Student: What is the lone tyrosine in the middle of this helical site?

Tutor: It belongs to the target, a hemerythrin HHE cation binding domain-containing protein from Natranaerovirga, possibly just one domain of it. Our binder is a nanobody. Models generate every interface here, and scoring them gives predicted effects on binding, so nothing is measured.

Student: Here is the target: MRQLQMLNKQHKGIYELINEIKRLTNESVNKNANTIAMKINKLAGILKIHLSSEDKYMYPSLMNNKDEKVSYIAQDFVKEMGGLSETFKDYKTQFNTVTKIVNNIDDFKIHTNTVLTKLQERLTREDTQLYQMIEKI

And the starting nanobody, our first template: EVQLVESGGGLVQPGGSLRLSCAASDYPVSNLITGWYRQAPGKGREFVAAIINRHRTEYADSVKGRFTISRDNSKNTVYLQMNSLRAEDTAVYYCAAGGYSGFGDDYWGQGTQVTVSS

Backbone model:
């Protein structure tokens, strides 16, 4: 219960950062590049802490659940997040400084939309499916 | 924070058996993906076997049918039973553990030498 509240709060912080990065990008990449880079680095840090929290407080019970269907669903979530995390790591490396962003504005806009939307959608599925399963356990 | 200590390595003749142990401290092995890797001289580190969760274990094709991974949660220990050993199994064997998501740091033991020689 307390652990689930923490995970939900972490999701909220991640959603807020994603929305801020998208808003600043739509407003003006050139004007906002420094703030965008700082928020991308912050998002990377918060995401790492969040995934570590899920490893500690959520996945052990789901992955080792006696009901194999629960374990199977959790394994699919882990596999999907692994691929997305690598994609996000590449995104961060490409765009975590002002210079990298302003030298590649069109690529930055495309990747911001695709990568961050996929991340947000994936975390939303945790809210609606995975966290609901942990509550019933 | 998780500390892993391997034991059970040694010199054995082809066709022989060894059992490796990996004692974990400061965290339950039941909450981790745990496994064994090996590294022969001049080669990269190679996957051997892993316990993914209570329903799933995995083995490298080269050891399937000969090696068995298991764990005893009450002793917080992971085992690798190695049967029908071959010269090509000669390597330093490392115990490894990591979280289920795969994004945190992995934990490694110092390794234990297994030598298969006539």
């Amino acid at each position: 219960m307390r652990q689930l509240q923490m995970l939900n709060k972490q999701h909220k912080g991640i959603y807020e950062l994603i929305n801020e990065i998208k808003r600043l990008t739509n407003e003006s990449v050139n004007k906002n590049a420094n703030t965008i880079a700082m928020k991308i680095n912050k998002l990377a840090g918060i995401l790492k802490i969040h995934l570590s929290s899920e490893d500690k407080y959520m996945y052990p019970s789901l992955m080792n659940n006696k009901d194999e269907k629960v374990s199977y669903i959790a394994q699919d979530f882990v596999k999907e997040m692994g691929g997305l995390s690598e994609t996000f790591k590449d995104y961060k490396t490409q765009f975590n400084t002002v210079t990298k962003i302003v030298n590649n504005i069109d690529d930055f806009k495309i990747h911001t939309n695709t990568v961050l939307t996929k991340l947000q959608e994936r975390l939303t599925r945790e809210d609606t499916q995975l966290y609901q399963m942990i509550e019933k356990i | 924070e998780v500390q892993l200590v391997e034991s059970g390595g040694g010199l054995v003749q082809p066709g022989g058996s060894l059992r490796l142990s990996c004692a974990a401290s400061d965290y339950p092995v039941s909450n981790l993906i745990t496994g064994w890797y090996r590294q022969a001289p001049g080669k990269g580190r190679e996957f051997v076997a892993a316990i993914i969760n209570r329903h799933r274990t995995e083995y490298a094709d080269s050891v399937k049918g000969r090696f068995t991974i298991s764990r005893d949660n009450s002793k917080n220990t992971v085992y690798l039973q190695m049967n029908s050993l071959r010269a090509e199994d000669t390597a330093v064997y490392y115990c490894a553990a990591g979280g289920y998501s795969g994004f945190g740091d992995d934990y490694w033991g110092q390794g234990t030498q297994v030598t298969v020689s006539s």

Numbering is sequential along each chain, and swaps are always in the binder. What does His55Asn/Gly99Ser do?

Tutor: It ranks far lower, with no reliable binding pose. In the template, CDR2's His55 hydrogen-bonds to the target's Asn65 backbone and rests against Glu68, while CDR3's Gly99 grazes target Asp55. Either swap could be responsible.

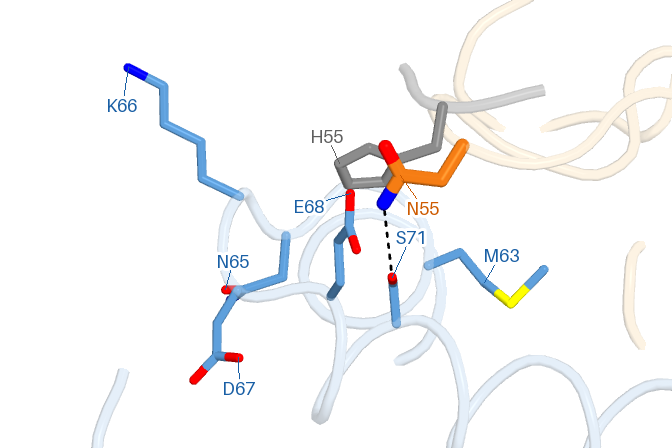
His55Asn near target Asn65 and Glu68, with the old side chain gray, the new one orange and target residues blue. The close-ups each come from a single predicted structure, whose polar contacts are dashed; only those that persist from model to model count as bonds in the text.

Student: What about Ser101Asn, in CDR3?

Tutor: It ranks about level. Serine hydrogen-bonds to target Asp55 through both side chain and backbone. Asparagine keeps those bonds, adds others to Glu54 and the Leu51 backbone, and meets Tyr59. Burying polar groups costs them their water, which may cancel the gain.

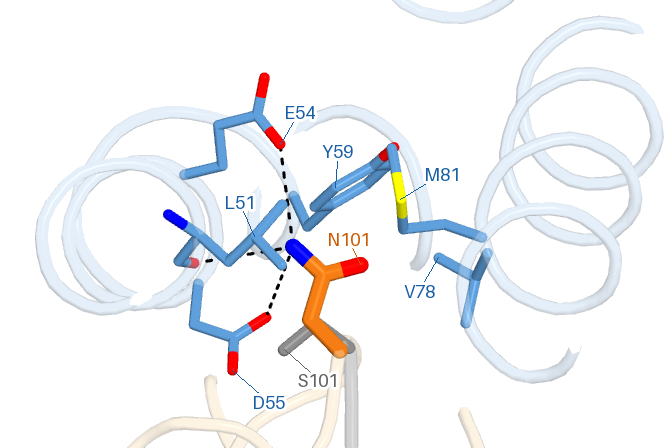
Ser101Asn beside target Leu51, Glu54, Asp55 and Tyr59.

Student: And Tyr100Arg/Gly102Lys?

Tutor: That is a much poorer predicted binder, without a dependable pose. Tyr100 normally lies on the target's Tyr59, Pro60 and Met63 and hydrogen-bonds to Asn64; Gly102 only brushes Asp55. Long, charged side chains may suit this largely nonpolar patch badly, though the swaps aren't separated.

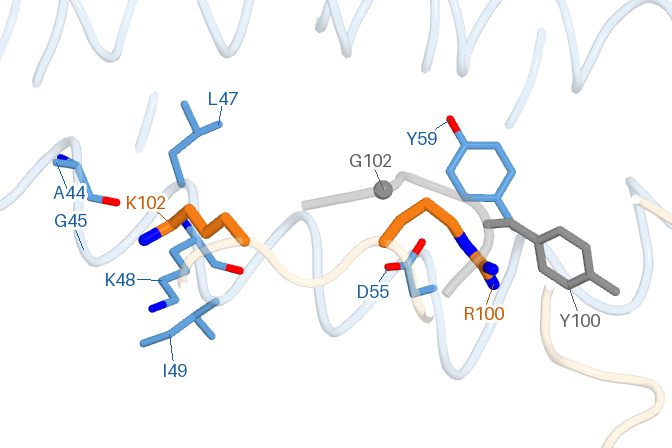
Tyr100Arg/Gly102Lys laid onto the template's pose, near target Lys48, Asp55 and Tyr59.

Student: How does Asn31Val/Ser101Leu fare?

Tutor: The score hardly moves. Valine in CDR1 touches target Pro60, as asparagine does. Leu101 gives up serine's side-chain bond to Asp55 but reaches the target's Leu51, Tyr59, Val78 and Met81, and binder Gly102 gains a backbone bond to Asp55. Gains and losses may balance.

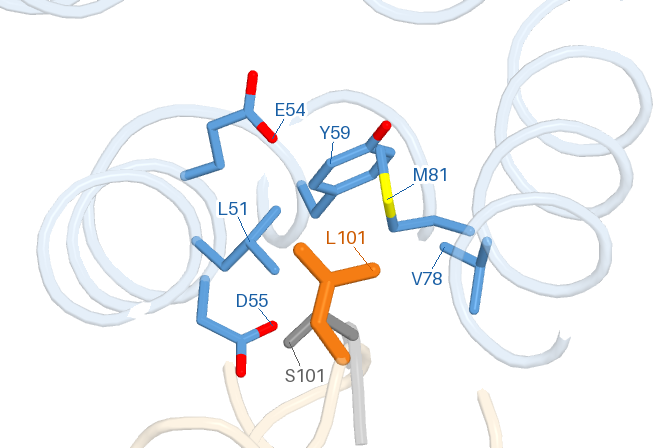
Ser101Leu among target Leu51, Tyr59, Val78 and Met81.

Student: What happens with His55Asn/Phe103Ala?

Tutor: It is about equal by the score. Asn55 makes no lasting contact, and CDR3's Ala103 keeps target Leu51 while losing Met81 and Ser85. Neither original ring seems essential. Since His55Asn is tolerated here, suspicion for the first round falls on Gly99Ser.

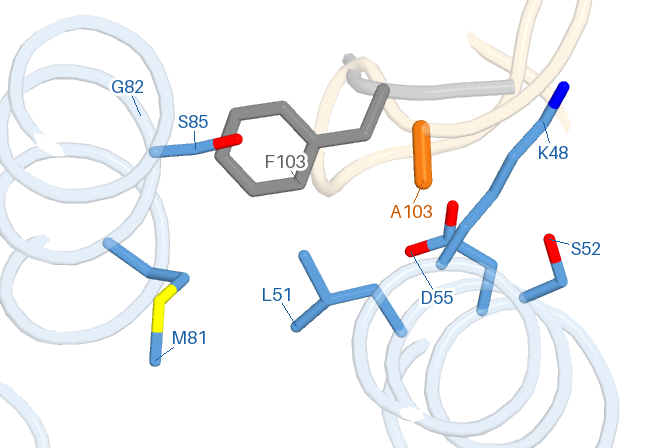
Phe103Ala near target Leu51, Met81 and Ser85.

Student: And Phe103Ile alone?

Tutor: Its rank is essentially unchanged. Isoleucine also retains only target Leu51, suggesting that phenylalanine's longer reach contributes little.

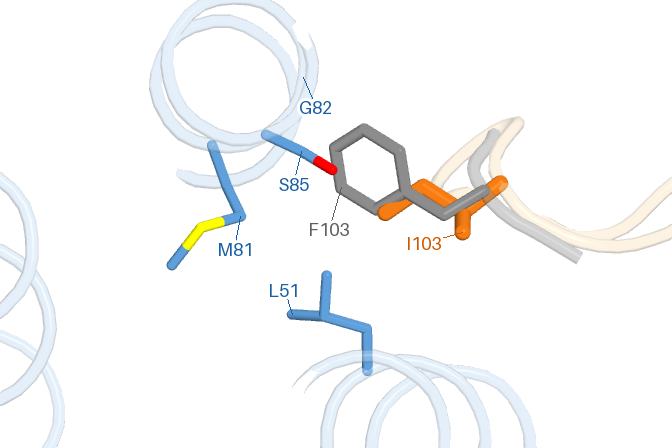
Phe103Ile near target Leu51, Met81 and Ser85.

Student: What does Asn53Ser do in CDR2?

Tutor: It is a comparable predicted binder. Serine still touches target Met63 but loses asparagine's bonds to that backbone and to Ser71. Binder Arg54 and His55 gain bonds to the target backbone, while two bonds to Asn64 disappear, so the rearrangement looks like an even trade.

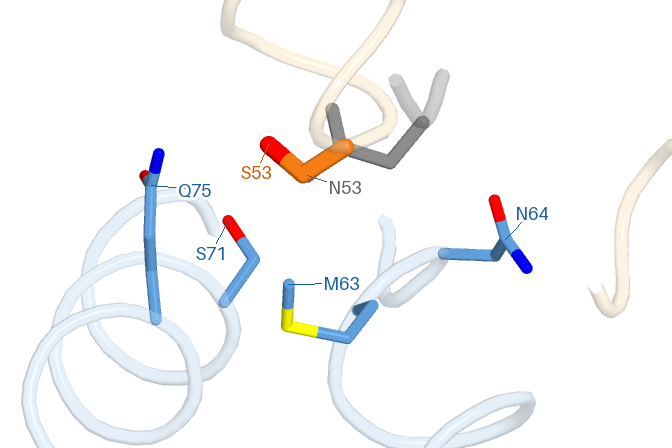
Asn53Ser near target Met63, Ser71 and Gln75.

Student: How about Asn31Phe/Tyr100Val?

Tutor: It is far inferior by the score, and no convincing pose emerges. Valine probably cannot cover the target's Tyr59, Pro60 and Met63 as tyrosine does, but a bulky Phe31 beside Pro60 could also interfere.

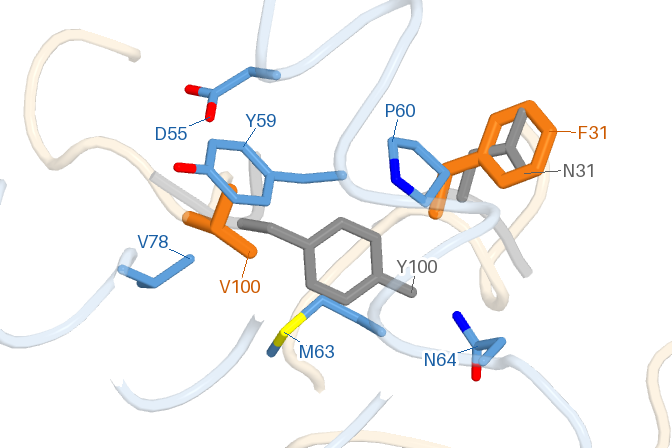
Asn31Phe/Tyr100Val near target Tyr59, Pro60 and Met63.

Student: And Asn53Ser/Arg54Pro?

Tutor: This pair ranks lower, although Ser53 bonds to target Gln75. Arg54 lies against the target's Asn64 and Lys66 and bonds to Asn64 through its backbone; proline keeps only the Asn64 contact. Asn53Ser alone is neutral, which implicates proline, a rigid residue with no backbone NH to donate.

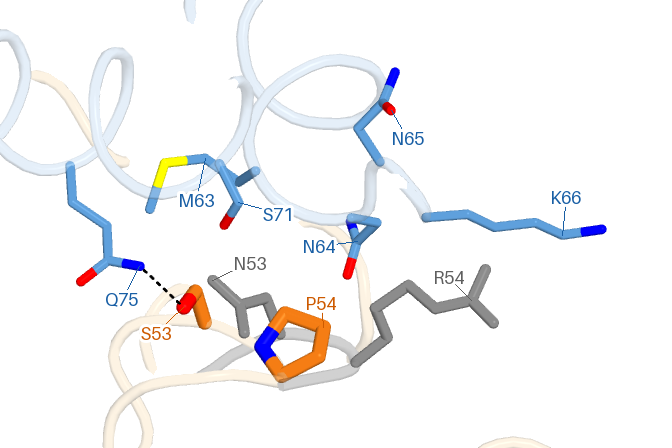
Asn53Ser/Arg54Pro near target Met63, Asn64, Lys66 and Gln75.

Student: What about Tyr27Asp, in CDR1?

Tutor: There is no real change in rank. Tyrosine only skims the target's Asp55 and Lys56, and aspartate holds no steady contact, so this position appears peripheral.

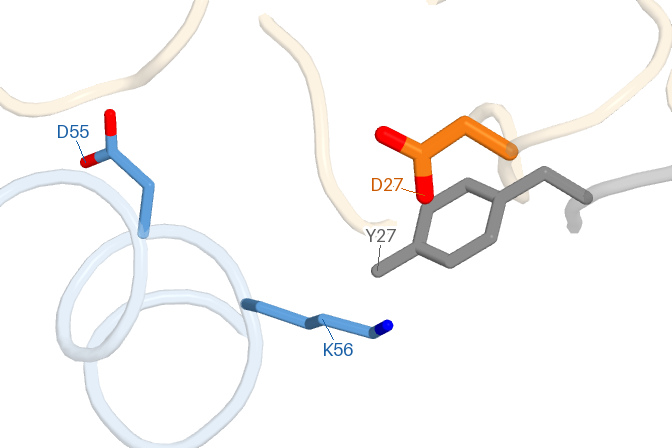
Tyr27Asp near target Asp55 and Lys56.

Student: How does Asn31Ser/Arg54Pro compare?

Tutor: It is a poorer predicted binder. Ser31 scarcely reaches target Pro60, and Pro54 again loses Lys66 and the backbone bond to Asn64. As in the other proline round, binder Tyr100 also loses its Asn64 bond. Proline is the common suspect, though serine may contribute.

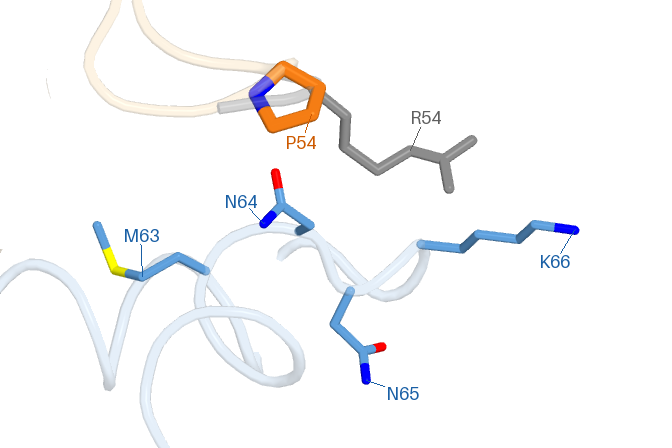
Arg54Pro near target Met63, Asn64 and Lys66.

Student: And Ser101Arg?

Tutor: It ranks much lower and has no trustworthy pose. The target's Glu54 and Asp55 might seem inviting, but Leu51, Val78 and Met81 are nearby too. Perhaps arginine cannot fit there without burying its charge.

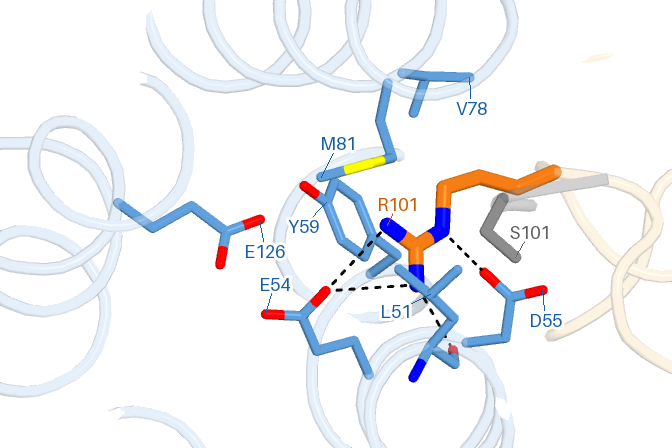
Ser101Arg among target Leu51, Glu54, Asp55, Val78 and Met81.

Student: What comes of His55Trp/Ser101Tyr?

Tutor: It is superior by the score and becomes the template. Trp55 keeps histidine's contacts with the target's Asn65 backbone and Glu68, adding Lys66. Tyr101 covers the same hydrophobic residues as leucine, keeps the backbone bond to Asp55, and also hydrogen-bonds to target Glu54 and Tyr59. A ring with a polar tip plausibly suits that mixed surface, but neither swap can claim the credit alone.

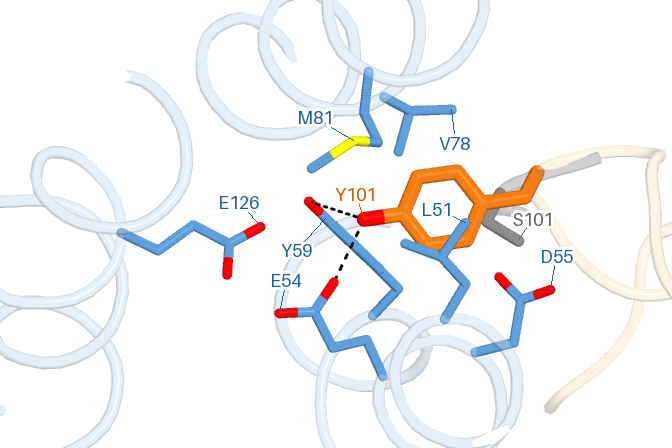
Ser101Tyr among target Leu51, Glu54, Tyr59, Val78 and Met81.

Student: On that template, what does Asn53Ser/Tyr100Trp do?

Tutor: It ranks higher, and both swaps carry forward. Asn53 by now touches only target Met63; serine adds bonds to Ser71 and Gln75. Trp100 loses tyrosine's bond to Asn64 but extends across the target's Tyr59, Pro60 and Met63 to Val78. Binder Arg54 switches its backbone bond from Asn64 to Met63. Both the broader ring and the new bonds could help.

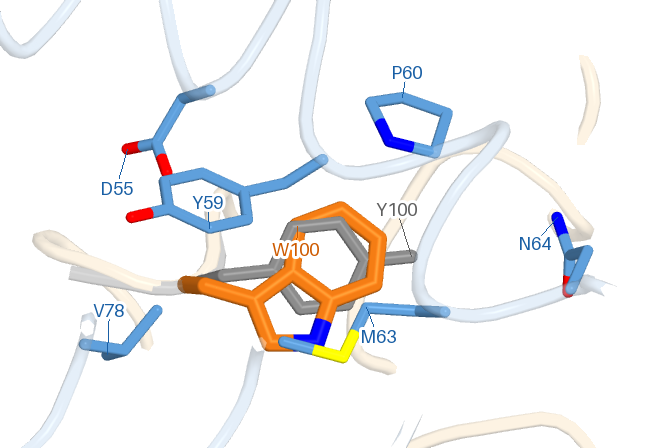
Tyr100Trp against target Tyr59, Pro60, Met63 and Val78.

Student: And Phe103Val?

Tutor: It is a better predicted binder, so it becomes the template. Phe103 has no steady contact at this stage, whereas valine sits against the target's Leu51 and Ser52. Binder Tyr101 gains a bond to target Arg122, and framework Arg71 one to Asn64. Isoleucine is neutral on the starting template, so the benefit may depend on the surrounding swaps.

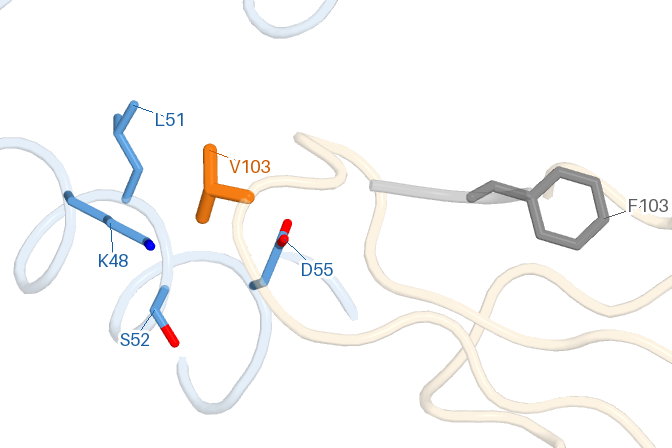
Phe103Val near target Leu51 and Ser52, with the old binder laid onto the new pose.

Student: What does Trp100Tyr do?

Tutor: It is inferior by the score, which isolates a preference for tryptophan. Tyrosine touches the same target residues, but binder Ser53 loses its bond to Ser71, and Gly102 its bond to Asp55. The larger ring may seat both loops better.

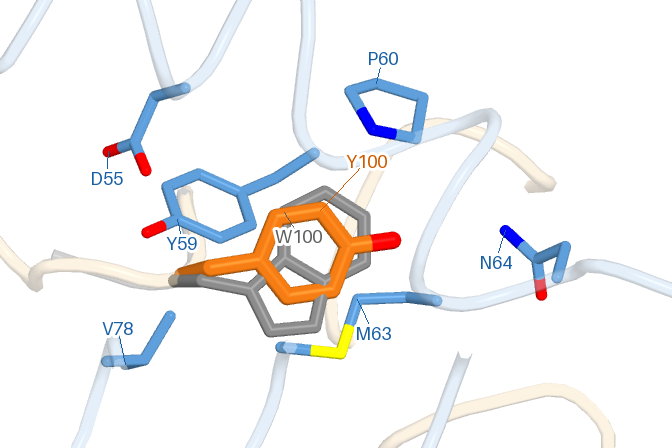
Trp100Tyr against target Tyr59, Pro60, Met63 and Val78.

Student: And Trp100Ile?

Tutor: That ranks far lower. Isoleucine also has the same partners, so their identity doesn't explain the drop. However, binder Ser53 loses its bonds to Ser71 and Gln75, and Arg54 its bond to Met63. A broad, flat ring may support the interface in a way a branched chain cannot.

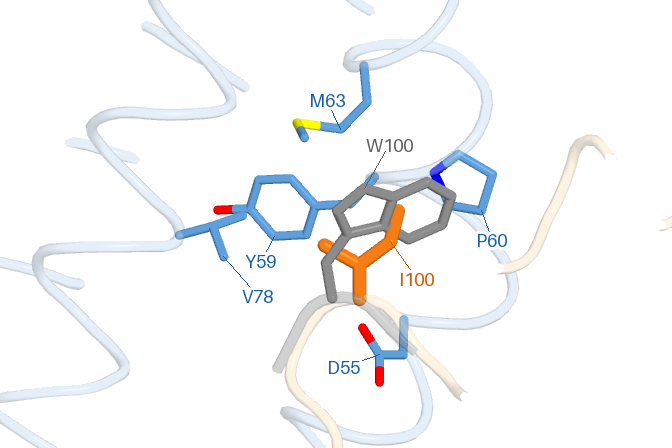
Trp100Ile against target Tyr59, Pro60, Met63 and Val78.

Student: What about Trp55Arg/Trp100Tyr?

Tutor: It is a far poorer predicted binder, with no credible pose. Trp100Tyr alone costs less, so arginine probably adds harm, perhaps by replacing a ring that rests on target Lys66 with a like charge.

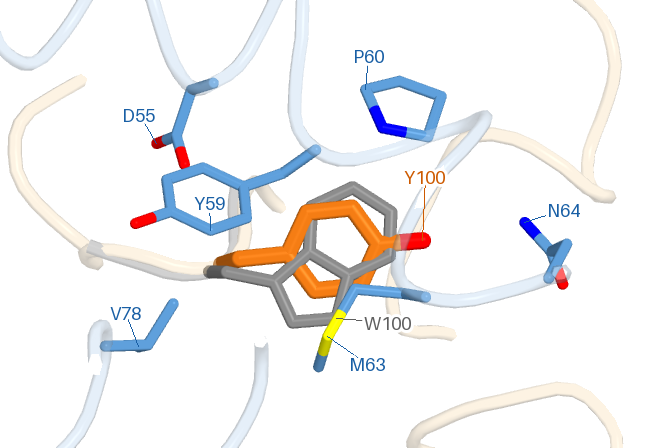
Trp100Tyr near target Tyr59, Pro60 and Met63.

Student: Which design is best overall?

Tutor: The one carrying Asn53Ser/His55Trp/Tyr100Trp/Ser101Tyr/Phe103Val. It ranks far higher than the start, and its interface is confidently predicted.

Its sequence is: EVQLVESGGGLVQPGGSLRLSCAASDYPVSNLITGWYRQAPGKGREFVAAIISRWRTEYADSVKGRFTISRDNSKNTVYLQMNSLRAEDTAVYYCAAGGWYGVGDDYWGQGTQVTVSS

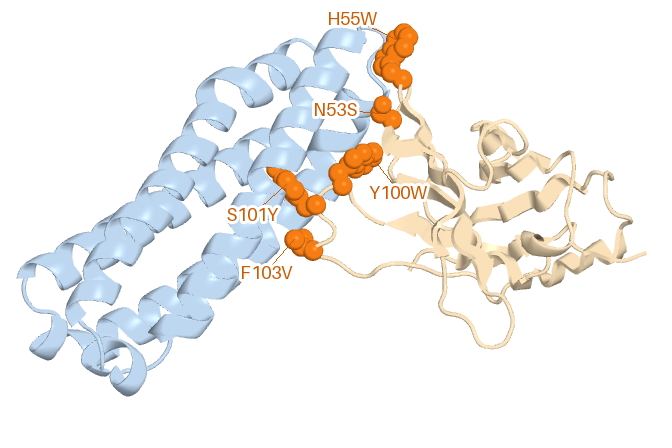
The final complex, with the target pale blue, the binder pale orange and side chains that differ from the start as orange spheres.

Student: So what does this target want from a binder?

Tutor: The predictions favor two aromatic residues in CDR3. Trp100, the best-supported choice, covers the target's Tyr59, Pro60, Met63 and Val78. Tyr101 lies on Leu51 and Met81 while hydrogen-bonding to Glu54, Tyr59, Arg122 and Glu126. The binder backbone from 100 to 102 bonds to target Asp55, and a compact valine at 103 meets Leu51 and Ser52.

In CDR2, they favor Ser53 bonding to the target's Ser71 and Gln75, Arg54 pairing with the Met63 backbone, and Trp55 against Lys66 and Glu68, although Ser53 and Trp55 only improve the ranking alongside other swaps.

They disfavor isoleucine at binder position 100, arginine at 101 and probably proline at 54. On evidence from paired swaps only, also avoid arginine at 55, arginine or valine at 100, and replacing Gly99 or Gly102.